User: What surface of the target does the binder cover?

Model: Mostly a face formed by two helices, where hydrophobic side chains lie among glutamates, plus the loop between them and a neighbouring strand.

User: The target is a type II toxin-antitoxin system RelE/ParE family toxin from Aquiflexum: MKFHVFWTKEAEVSLGEIILYLEKEWSEKEIVNFLDRIEKVIALIKMSPELFPLSPTKGVRKAVIKKHSSLYYKIDKNQIIILSIRSNSKGPKNFPY

The starting design is a 69-residue minibinder: MKKLLSYFENSQGEVSIALFRALAEPAPNDKPIAELVERIYKRLRRNIKNPEYLEELDIYYRLFKERLQ

Model: All structures and binding outcomes here come from computation, with none measured. Each mutant of the binder is built on, and compared with, the incumbent, the best design so far.

User: What does S16R do? This serine in the binder's second helix only grazes target E39.

Model: It is expected to hurt. Arginine also just brushes E39, forming no salt bridge, while binder K3 loses a hydrogen bond to target E23 and binder V15 leaves target I38. The extra bulk may shift the binder.

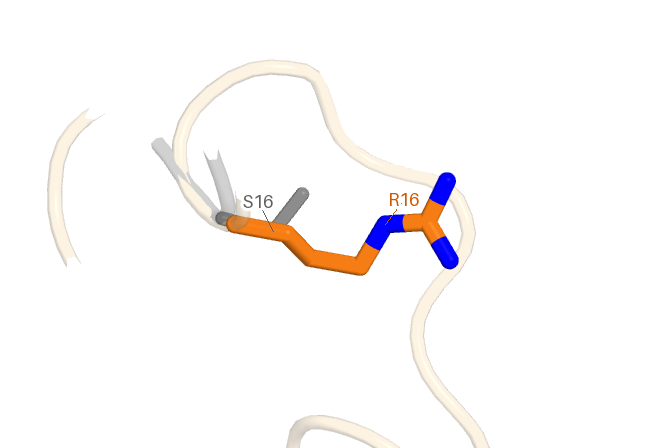
S16R, with no target residue near enough to draw; close-ups show old side chains in gray, new ones in orange and target residues in blue. Here and below, any dashes link polar atoms that lie close in one sampled model; the text counts only contacts that most of the models share.

User: And K3H? This first-helix lysine hydrogen-bonds to the backbone of target E23 and W26, and lies against E23, S27, E28 and I31.

Model: Predicted affinity decreases sharply. Histidine keeps most of the packing but none of the hydrogen bonds. It probably lacks the reach to serve the backbone where the target's helix ends.

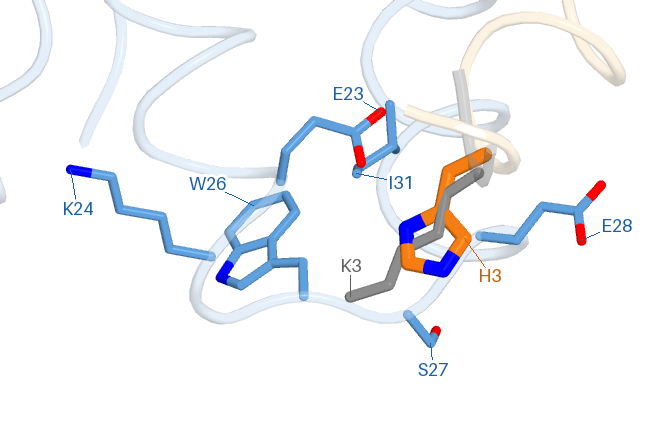
K3H near target E23, W26, E28 and I31.

User: Next door is L4I. The leucine touches target I19 and E23, with a backbone hydrogen bond to E23.

Model: This mutant comes out ahead in the prediction and becomes the incumbent. Isoleucine keeps the same contacts, and binder M1 now meets target E23. So small a difference does not clearly explain the gain.

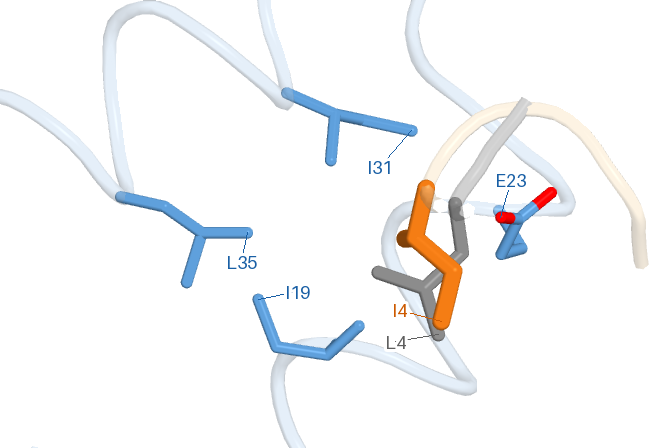
L4I beside target I19, E23, I31 and L35.

User: What about V15M, A18V and L19W together? In the second helix, V15 touches target I38 and E39, A18 touches W7, and L19 sits on L15, I19 and L35.

Model: The mutant is expected to be a weaker binder. Methionine shifts toward target I42 and loses a backbone hydrogen bond to E39, valine stays on W7, and tryptophan trades I19 for I38. Three larger side chains may crowd this face, but none can be singled out.

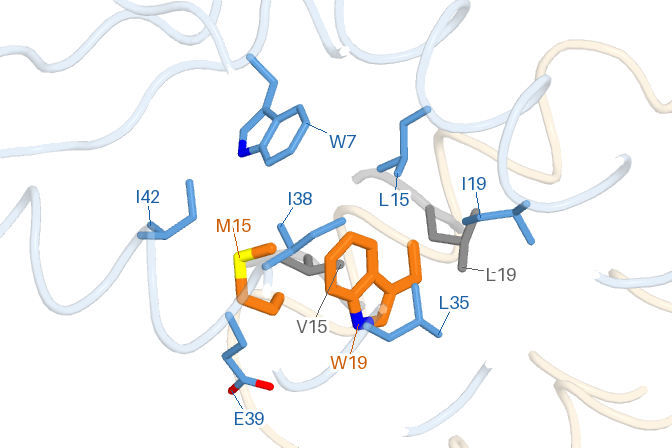
V15M and L19W among target L15, I19, L35, I38, E39 and I42.

User: Consider K2L, K3R and Y7R. K2 skims target E23, K3 bonds to the target's backbone, and Y7, also in the first helix, rests on target L35 and hydrogen-bonds to E39.

Model: They come out far behind in the prediction. The binder has no reliable placement, so new contacts cannot be read. Disturbing both K3 and Y7 may be too much.

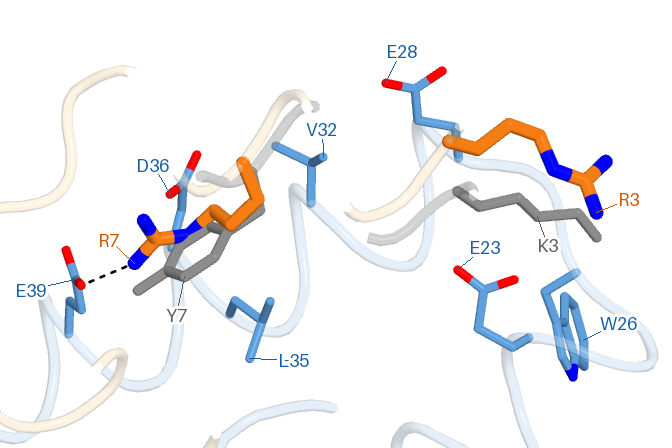
K3R and Y7R with target E23, W26, E28, L35 and E39.

User: How do Y7M, S16A and L19V fare? Y7 meets target L35 and E39, S16 grazes E39, and L19 covers L15, I19 and L35.

Model: Predicted affinity decreases greatly, and again the binding arrangement is uncertain. Removing a ring and shortening a leucine could leave the hydrophobic patch underfilled, though the mutations are not separated.

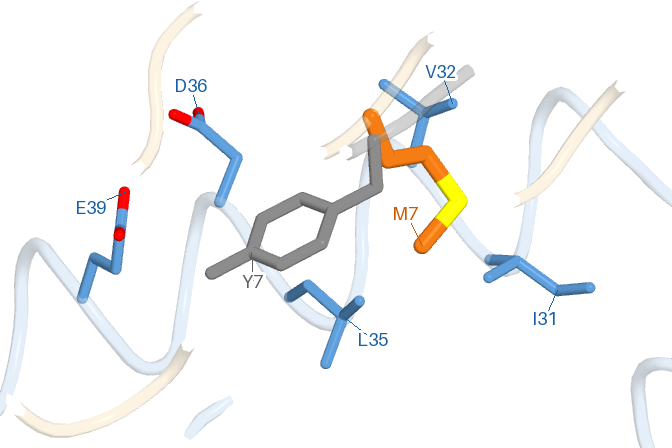
Y7M near target V32, L35 and E39.

User: And M1Q, K3R and L19Y? M1 touches target L20 and E23, K3 bonds to E23 and W26, and L19 lies on the hydrophobic patch.

Model: The combination is expected to hurt badly. Arginine keeps the bonds to the target's backbone and adds a salt bridge to E23, but leaves I31. Glutamine loses target L20, and tyrosine sits on G16 and I19, away from L15 and L35. Lost hydrophobic packing may outweigh the new charge pair.

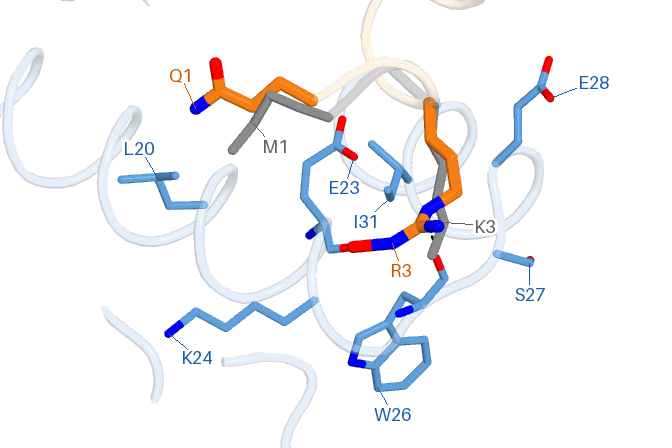
K3R and M1Q around target L20, E23, W26, E28 and I31.

User: What happens with A22G, E25R and I33V? In the second helix, A22 touches target E12 and E25 barely reaches K9; I33, in the third, rests on target L20.

Model: Predicted affinity increases, and all three enter the incumbent. Arginine forms a salt bridge with target E12 and lies along K9 despite their like charges. Glycine lightly touches E12, V13 and G16, and valine stays on L20. Binder L23 now reaches target G16, so the helix may sit closer, but the credit cannot be divided.

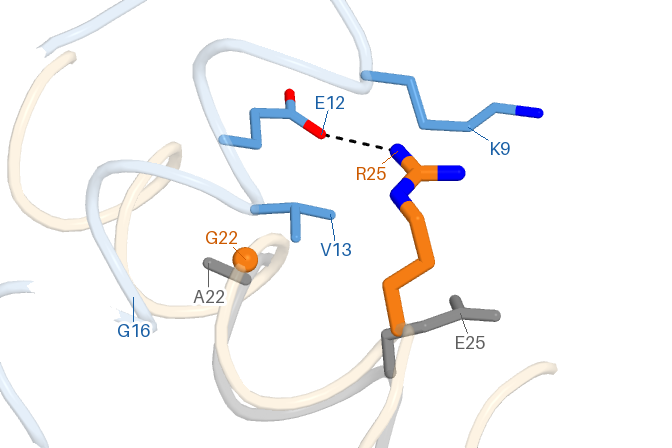
E25R and A22G facing target K9, E12, V13 and G16.

User: What of K3W, replacing the lysine bonded to target E23 and W26?

Model: It is expected to be a much weaker binder. Tryptophan touches only target E28, and binder I4 loses its hydrogen bond to E23. A bulky, uncharged ring seems unable to do the job of lysine's slender chain and charged tip.

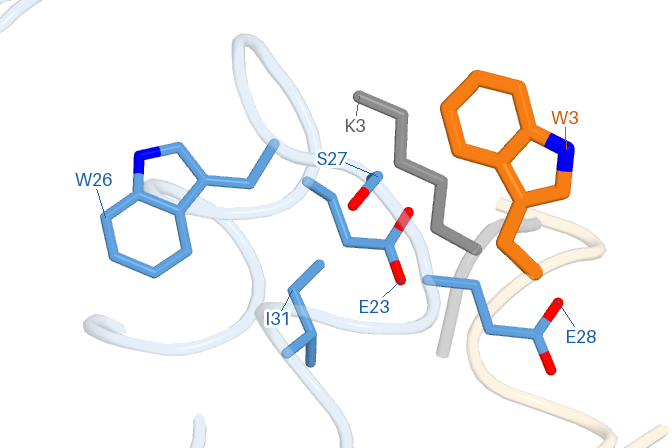
K3W near target E23, W26, E28 and I31.

User: And M1R, where the terminal methionine leans on target L20?

Model: Predicted affinity is about unchanged, so the incumbent stays. Arginine gives up L20 and only brushes target E23, suggesting that the methionine contributes little.

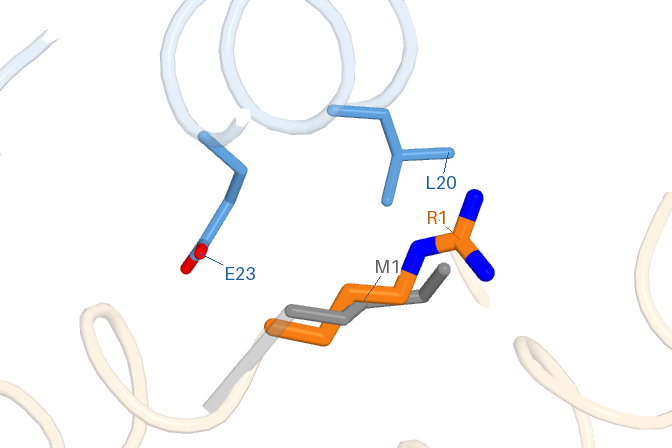
M1R beside target L20 and E23.

User: How about A18Y? The alanine faces W7 on the target's strand.

Model: It comes out behind in the prediction. Tyrosine keeps W7 and adds target E12, so the contacts alone do not explain the loss. The space may suit a small side chain.

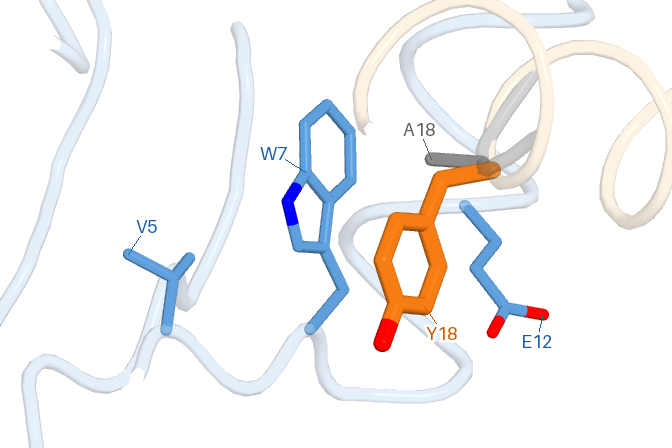
A18Y with target V5, W7 and E12.

User: Take K3L, L19F and L23Y. K3 bonds to the target's backbone, L19 covers target L15, I19 and L35, and L23 touches G16 and L20.

Model: Predicted affinity decreases steeply, with no dependable model of the complex. Leucine cannot supply lysine's side-chain hydrogen bonds, and the rings may crowd the interface; any of the three could be responsible.

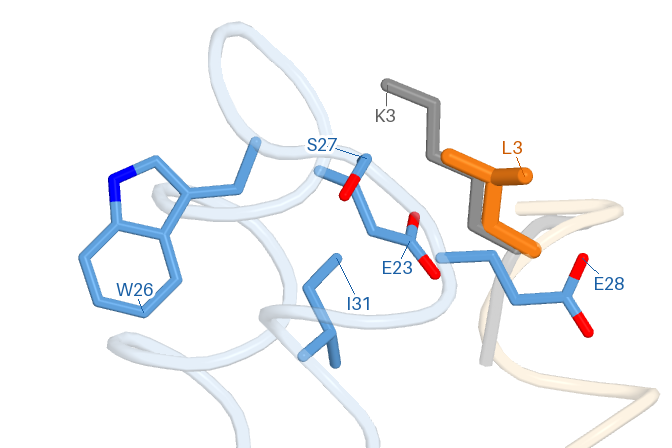
K3L near target E23, W26, E28 and I31.

User: What does Y7Q do alone? The tyrosine lies against target L35 and E39 and hydrogen-bonds to E39.

Model: It is expected to hurt considerably. Glutamine keeps L35 but loses E39 entirely. Though polar, it apparently lacks the reach and flat surface to span both.

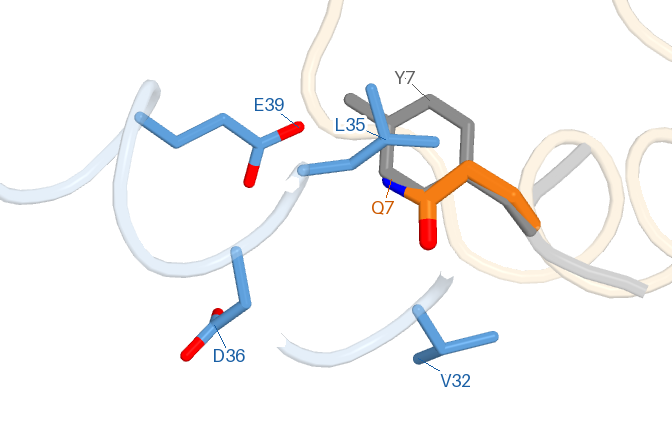
Y7Q with target V32, L35 and E39.

User: And Y7F, which removes only the hydroxyl bonded to target E39?

Model: It comes out behind in the prediction, though by less than glutamine. The ring still meets target L35 and E39, without the hydrogen bond. Together these mutants suggest that both ring and hydroxyl contribute.

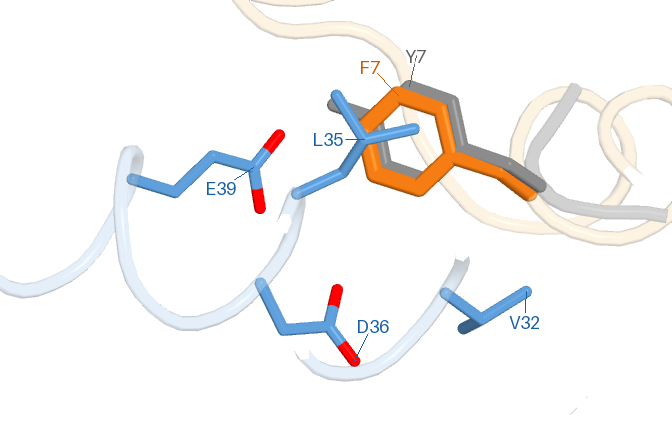
Y7F with target V32, L35 and E39.

User: What about P26L? This second-helix proline has no consistent contact with the target.

Model: It is expected to help, and joins the incumbent. Leucine settles on target V13, G16 and E17, and binder R25 also meets V13. Glycine's missing side chain at target G16 probably leaves room for leucine to cover unused surface, and replacing proline may steady the helix.

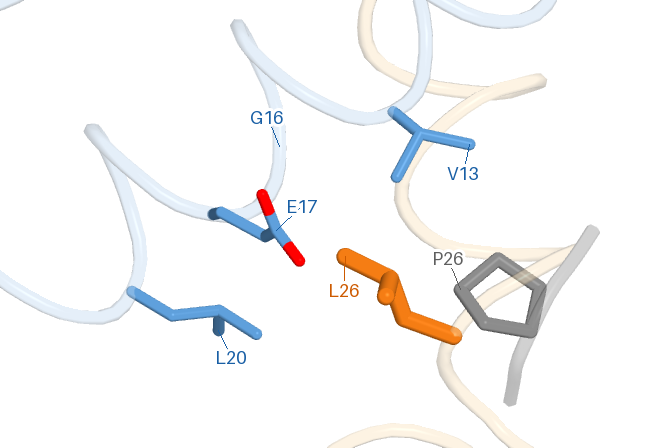
P26L against target V13, G16 and E17.

User: And the reversal R25E? The arginine pairs with target E12 and lies along K9 and V13.

Model: The two are about level in the prediction, so arginine stays. Glutamate keeps target K9 and V13, losing both the salt bridge and the like-charge pairing. These may cancel, and the tie suggests that arginine alone does not account for the earlier triple mutant's gain.

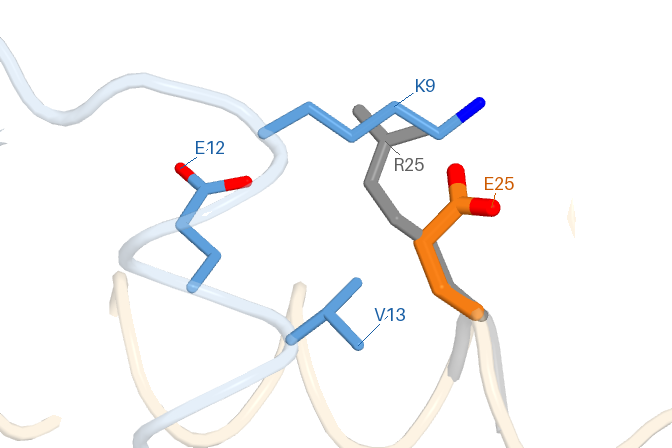
R25E beside target K9, E12 and V13.

User: Which design is best overall?

Model: The one carrying L4I, A22G, E25R, P26L and I33V. It has a confidently modelled interface and is expected to be a much stronger binder than the start: MKKILSYFENSQGEVSIALFRGLARLAPNDKPVAELVERIYKRLRRNIKNPEYLEELDIYYRLFKERLQ

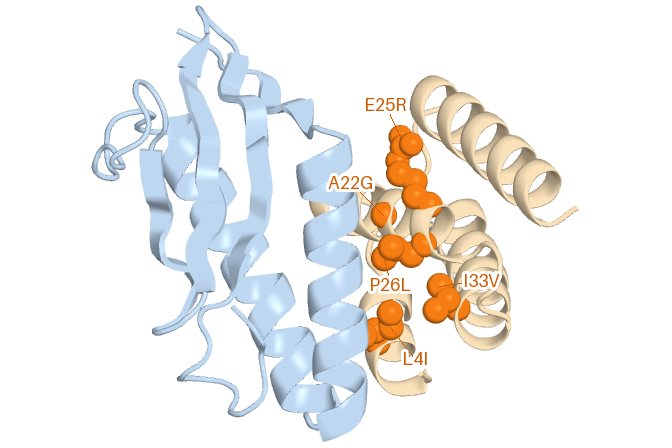
The final complex, with the target pale blue, the binder pale orange and side chains that differ from the start as orange spheres.

User: So what does this target want from a binder?

Model: The predictions favor lysine at binder position 3, reaching the backbone of target E23 and W26, and tyrosine at 7, covering target L35 while bonding to E39. They favor aliphatic side chains on the target's first helix: isoleucine at 4 against I19, and leucine at 26 over V13 and G16. Leucine at 19 also looks worth keeping, although it changes only alongside other mutations.

Binder positions 1 and 25 tolerate the swaps tried. The predictions disfavor replacing binder K3 or Y7, or putting bulky side chains at 16 and 18, and an added positive charge near the target's glutamates is no guarantee of a gain.